The target is the flagellar protein FlaF from Novispirillaceae. The site considered here is a mostly helical surface that mixes hydrophobic, polar and charged side chains.

The target's sequence is: MIQPGDPRKTEAWALMQAAVRMKLAQDSGDFDQMRTALRLNWRLWTILQSDLLEPDCPVPPDLRANMLSLSNFVDRQAVAFMANPDARLLDTLISINREISAGLSTTDESSSASGDASEVAVSSGHNVQT

The starting design, a 69-residue minibinder with three helices, is: SIREAAREFYKSLSPEEREAAIAAKEEDMEELERVIESGGESELYPGLTPEDLRDLLSDYEEVYAELKQ

All structures here are computed, and every effect reflects a model's assessment of the interface rather than a measurement. Each round applies one or more swaps to the best design so far, called the incumbent.

Round 1 makes the swaps I2E and K25L, and the modelled interface deteriorates. The first puts a charge on helix 1, and the second removes one from helix 2. Neither the start nor this variant is placed reliably on FlaF, so contacts cannot explain the difference.

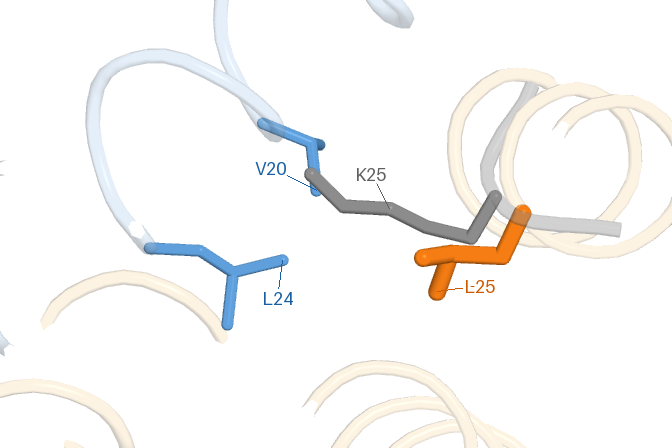
K25L near target Val20 and Leu24, with the old binder laid onto the new pose, the old side chain gray, the new one orange and target residues blue. These views use one predicted model apiece and draw its polar contacts as dashes; the text follows the consensus of the predictions, so the two can differ.

Round 2 tries E62S on helix 3, and the prediction is essentially unchanged. Trading this acid for a small hydroxyl side chain leaves the binder's placement uncertain, and the start remains the incumbent.

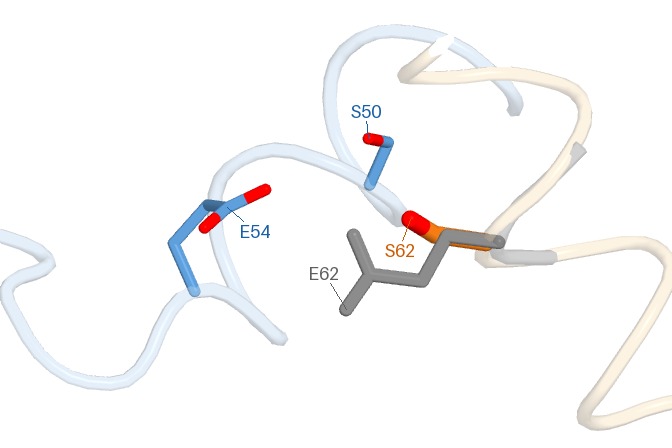
E62S near target Ser50 and Glu54, with the old binder laid onto the new pose.

In round 3, F9Y and E27Y together give a predicted loss. Helix 1 gains a hydroxyl and helix 2 trades an acid for a ring, but no dependable pose emerges to interpret.

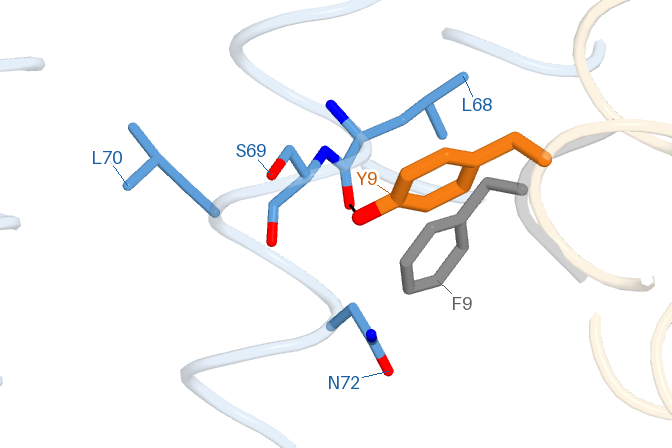
F9Y near target Leu68, Ser69, Leu70 and Asn72, with the old binder superimposed.

Round 4 pairs A21F with G47M and is predicted to weaken binding. Both add hydrophobic bulk, on helix 2 and in a loop respectively. With the docking still unsettled, the cause is unknown.

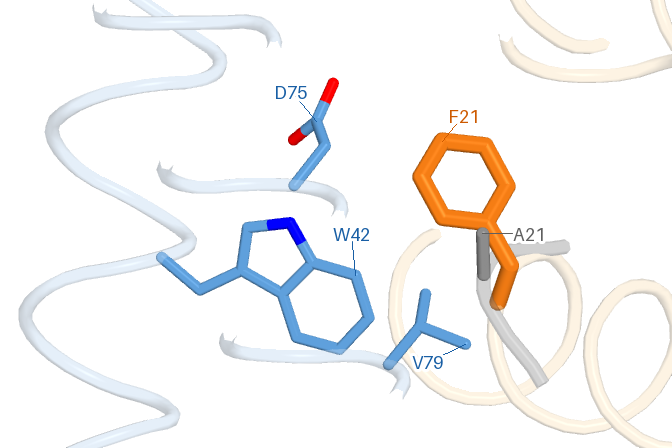
A21F beside target Trp42, Asp75 and Val79.

Round 5 tests F9Y alone, with no appreciable predicted effect. This suggests that the loss in round 3 comes from E27Y or from the combination.

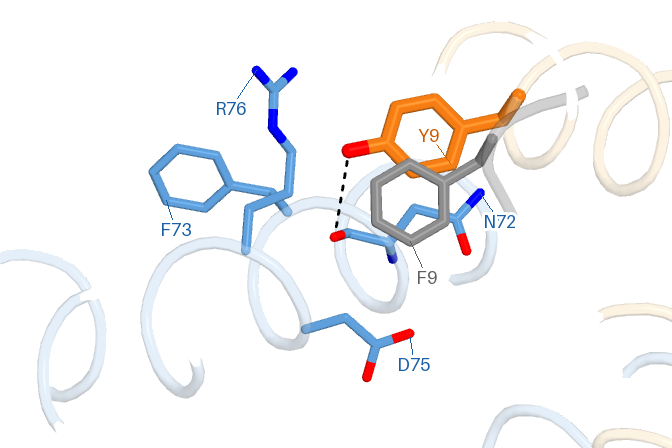
F9Y beside target Asn72, Phe73, Asp75 and Arg76.

With F9L and A24D in round 6, the modelled interface deteriorates. Helix 1 loses a ring and helix 2 gains a charge, again without trustworthy contacts. The start is still the incumbent.

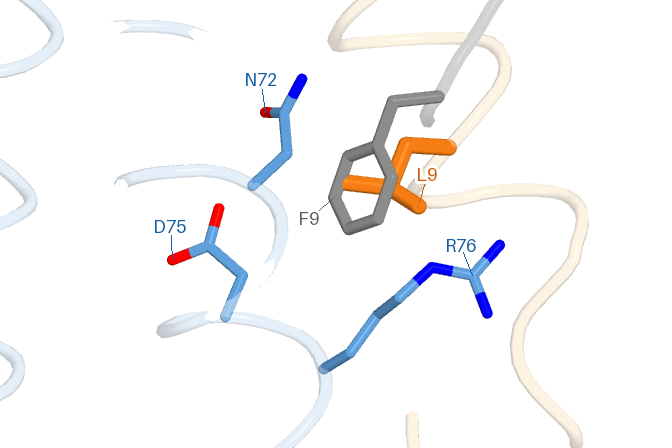
F9L beside target Asn72, Asp75 and Arg76.

Round 7 combines L13F, D28W and E66I for a predicted gain, and all three are carried forward. The binder now has a defined pose. Its loop residue Phe13 rests on target Asp75 and Arg76, Trp28 on helix 2 lies against target Trp42, Arg43 and Thr46, and Ile66 on helix 3 meets target Leu53. Hydrophobic contacts at separate points plausibly fix the orientation, though no single swap can take the credit.

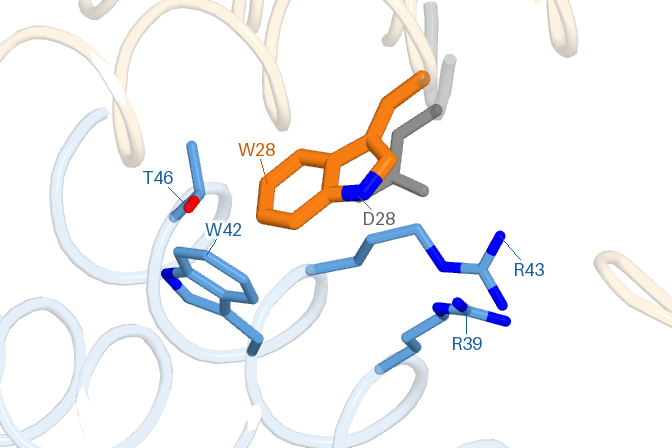
D28W beside target Arg39, Trp42, Arg43 and Thr46.

Round 8 makes S12D and W28Y, and the predicted loss is large. In the incumbent, Ser12 on helix 1 hydrogen-bonds to target Arg76, while Trp28 covers the patch around target Trp42. Altering both leaves no reliable pose, and either swap could be responsible.

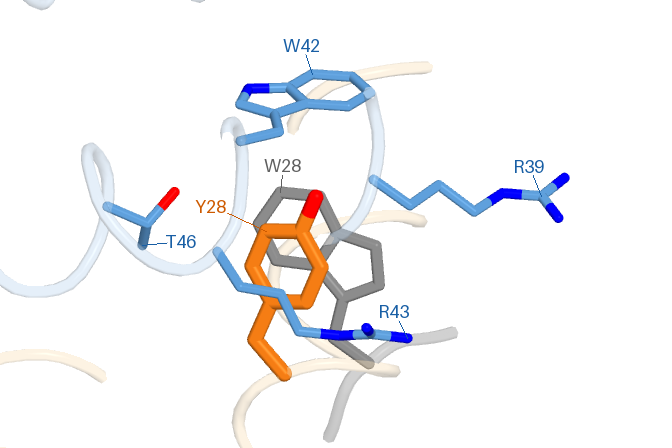
W28Y beside target Arg39, Trp42, Arg43 and Thr46.

In round 9, I2F and W28D greatly improve the modelled interface, making a new incumbent. On helix 1, Ile2 touches target Leu53, Arg64 and Leu68, whereas Phe2 lies against Arg64, Ala65 and Leu68. The restored Asp28 exchanges the tryptophan's broad packing for salt bridges to target Arg39 and Arg43, natural partners for a carboxylate. Binder Phe9 also gains contact with target Asp75 and Arg76, although some contacts elsewhere lapse. The two swaps are not separated, but the pose evidently does not require Trp28.

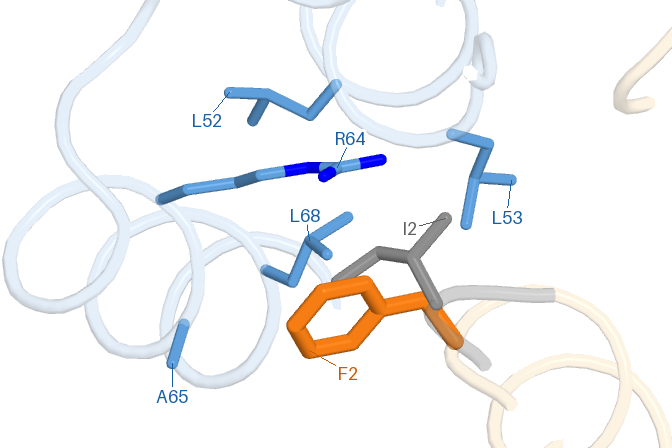
I2F beside target Leu52, Leu53, Arg64, Ala65 and Leu68.

Round 10 introduces A24G and E62Y, which are predicted to weaken binding. Binder Ala24 packs against target Trp42 and makes a backbone hydrogen bond with Arg39. Glycine only grazes them, and the bridge from binder Asp28 to target Arg43 disappears. Tyr62 replaces an acid close to target Glu54 and contacts Ser50 and Leu53, which looks favorable, so the loosening of helix 2 is the likelier cause.

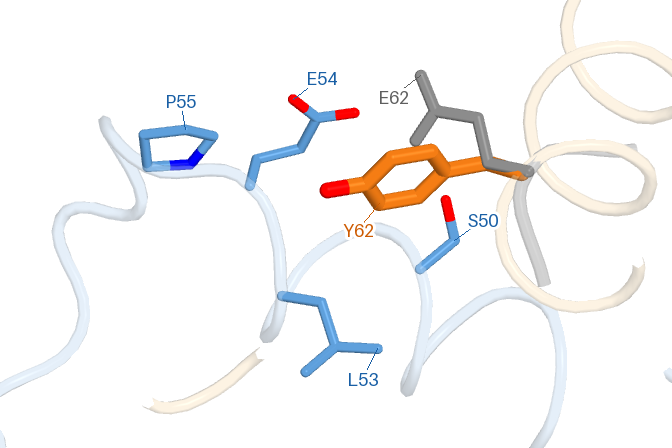
E62Y beside target Ser50, Leu53, Glu54 and Pro55.

Round 11 makes the single swap S12N, and the modelled interface deteriorates sharply. The serine's hydrogen bond to target Arg76 goes, and the longer asparagine finds no lasting partner. The pose shifts, moving binder Phe2 from target Arg64, Ala65 and Leu68 to Ser50 and Leu53. The small hydroxyl side chain therefore appears to hold helix 1 in register, which may also bear on round 8.

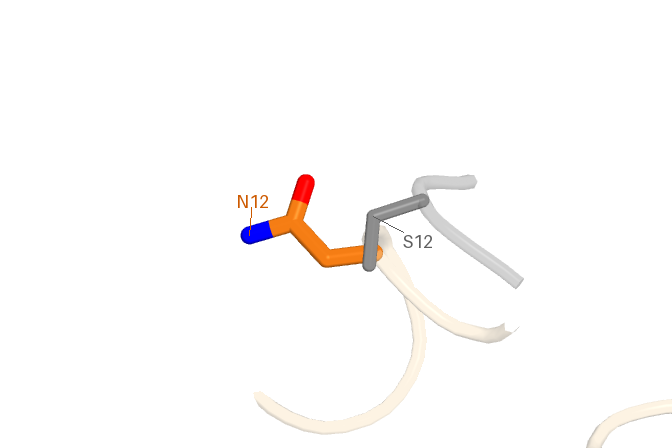
S12N with the old binder laid onto the new pose and no target residue near enough to draw.

In round 12, F13V and Y60A leave the prediction about level, and neither is kept. Phe13 rests on target Arg76, but Val13 merely brushes Val79. On helix 3, Ala60 gives up the tyrosine's contacts with target Arg43 and Thr46. The binder repositions, and new contacts, including those of its Tyr10 with target Trp42, may compensate. Similar outcomes can thus conceal different poses.

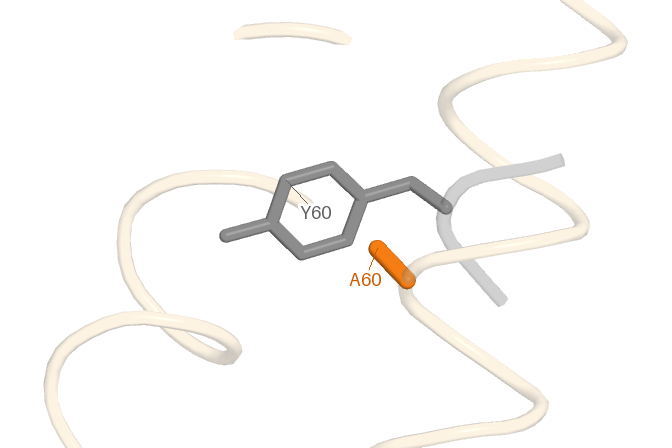
Y60A with the old binder laid onto the new pose and no target residue within drawing range.

Round 13 brings E27R and V63L, with a large predicted loss. The binder no longer settles in a credible position. Its Glu27 forms a salt bridge with target Arg39, which an arginine would be expected to repel. Its Val63 on helix 3 fits against target Thr46, Gln49 and Ser50, where leucine may be too long. Either explanation, or both, could apply.

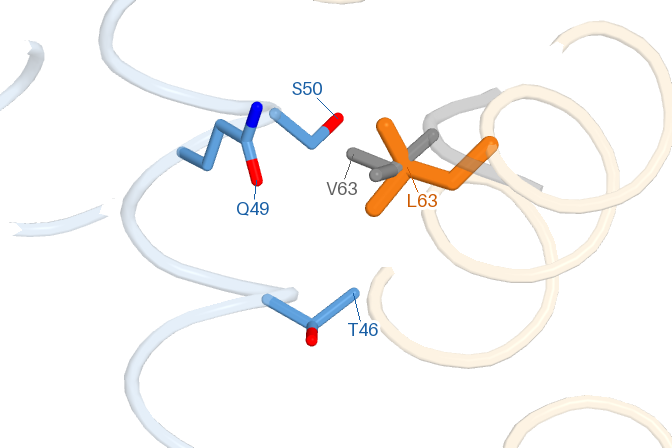
V63L near target Thr46, Gln49 and Ser50, with the variant laid onto the earlier pose.

Round 14 tries L56I on helix 3, which is neutral in the model, so the incumbent stands. Both isomers contact target Ile47, suggesting that the position of the branch matters little here.

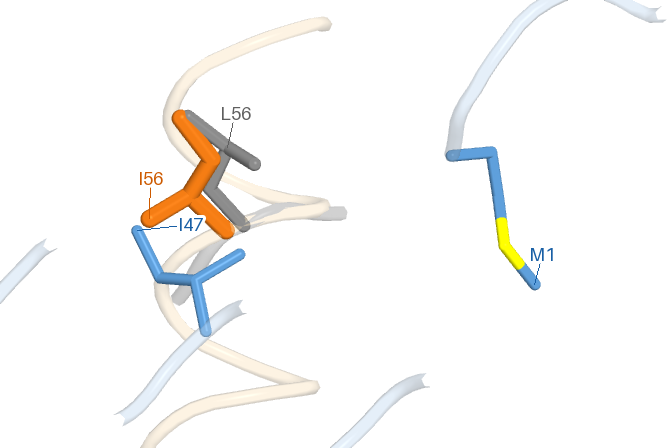
L56I beside target Met1 and Ile47.

The swaps of round 15, F2W and S12W, are predicted to weaken binding severely. The defined pose is lost. Tryptophan may overfill the place of Phe2 against target Arg64, Ala65 and Leu68, but round 11 suggests that losing the bond from Ser12 to target Arg76 could suffice.

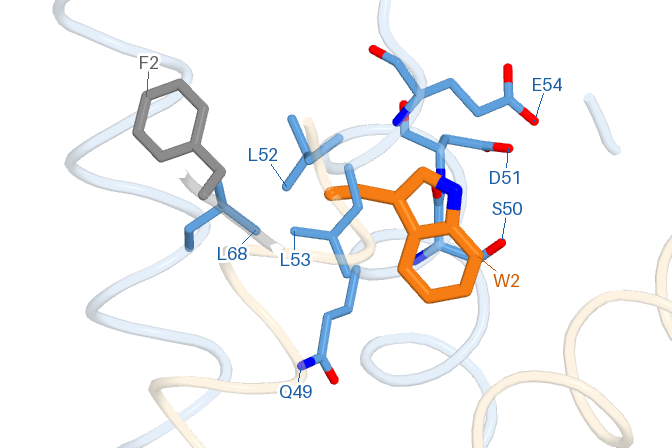
F2W near target Gln49 through Glu54 and Leu68, with the variant laid onto the earlier pose.

Round 16 pairs A21L with L56Q, and the modelled interface improves, so both enter the incumbent. On helix 2, Leu21 keeps the alanine's contact with target Trp42 and also reaches Val79, while binder Phe13 gains target Asp75 and Val79. Binder Tyr10 loses its hold on that aspartate. Gln56 touches target Ile47 just as leucine does. The added hydrophobic packing points to Leu21, though it is not tested alone. Bulk there is no guarantee, since A21F is part of a losing pair in round 4, on a binder without a settled pose.

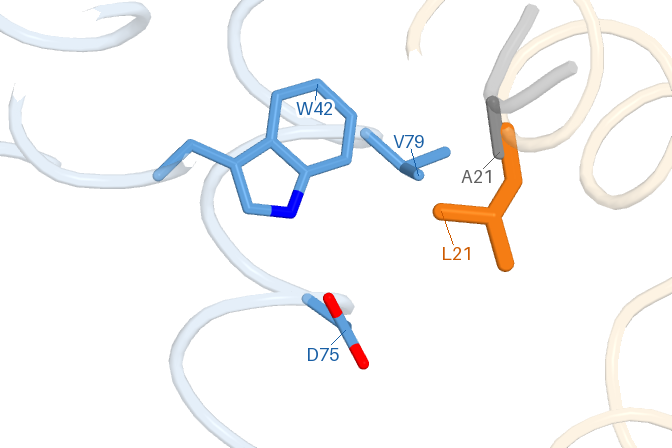
A21L beside target Trp42, Asp75 and Val79.

In round 17, Y60V is predicted to strengthen binding and is kept. Tyr60 contacts target Arg43, Thr46 and Ile47, while valine retains only Thr46. Yet contacts appear elsewhere: binder Leu21 with target Asp75, binder Leu32 with target Arg43, and binder Leu44 with target Gln17. The smaller side chain may let the surrounding surfaces settle together while preserving a contact that alanine lacks in round 12.

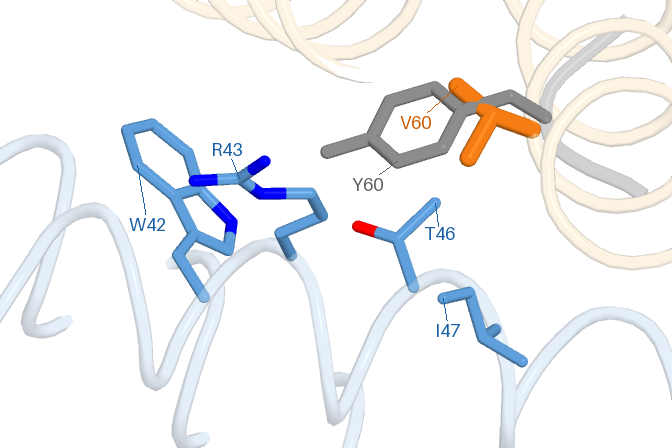
Y60V beside target Trp42, Arg43, Thr46 and Ile47.

The round 17 design is the best overall, a large predicted gain over the start with a confidently modelled interface. It carries I2F, L13F, A21L, L56Q, Y60V and E66I, although Ile66 no longer features among the contacts.

Its sequence is: SFREAAREFYKSFSPEEREALIAAKEEDMEELERVIESGGESELYPGLTPEDLRDQLSDVEEVYAILKQ

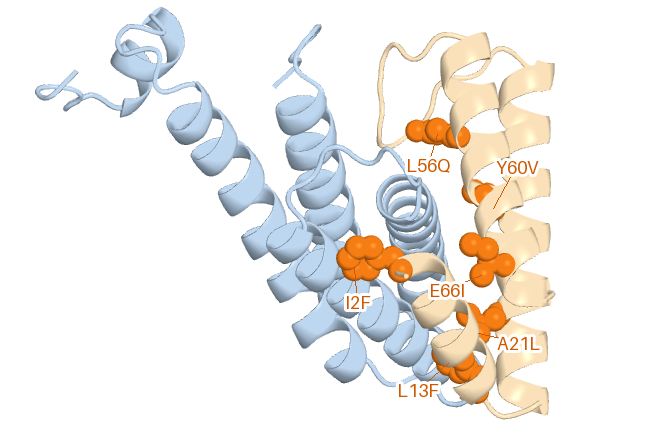
The whole final complex, with the target pale blue, the binder pale orange and side chains that differ from the start as orange spheres.

Against FlaF, the predictions favor hydrophobic packing held in register by well-placed polar groups. Along helix 1 and the following loop, this means phenylalanine at position 2 against target Arg64, Ala65 and Leu68, and at positions 9 and 13 against target Asp75 and Arg76. Serine at position 12, hydrogen-bonded to that arginine, is the clearest preference, since every variant replacing it suffers a large predicted loss.

On helix 2, the favored design sets Leu21 and Ala24 against target Trp42, pairs Lys25 with target Asp75, and offers acids at positions 27 and 28 to the basic patch of target Arg39 and Arg43. The binder's loop residues Leu44, Tyr45 and Pro46 cover the region around target Trp13 and Ala14, although no swap tests them. On helix 3, compact valines at positions 60 and 63 suit the surface at target Thr46, while position 56 accepts several mid-sized side chains.

The predictions argue against replacing Ser12 or keeping a bulky tyrosine at position 60. On the weaker evidence of paired swaps, they also discourage glycine at 24, a positive charge at 27, and further enlargement of Phe2 or Val63.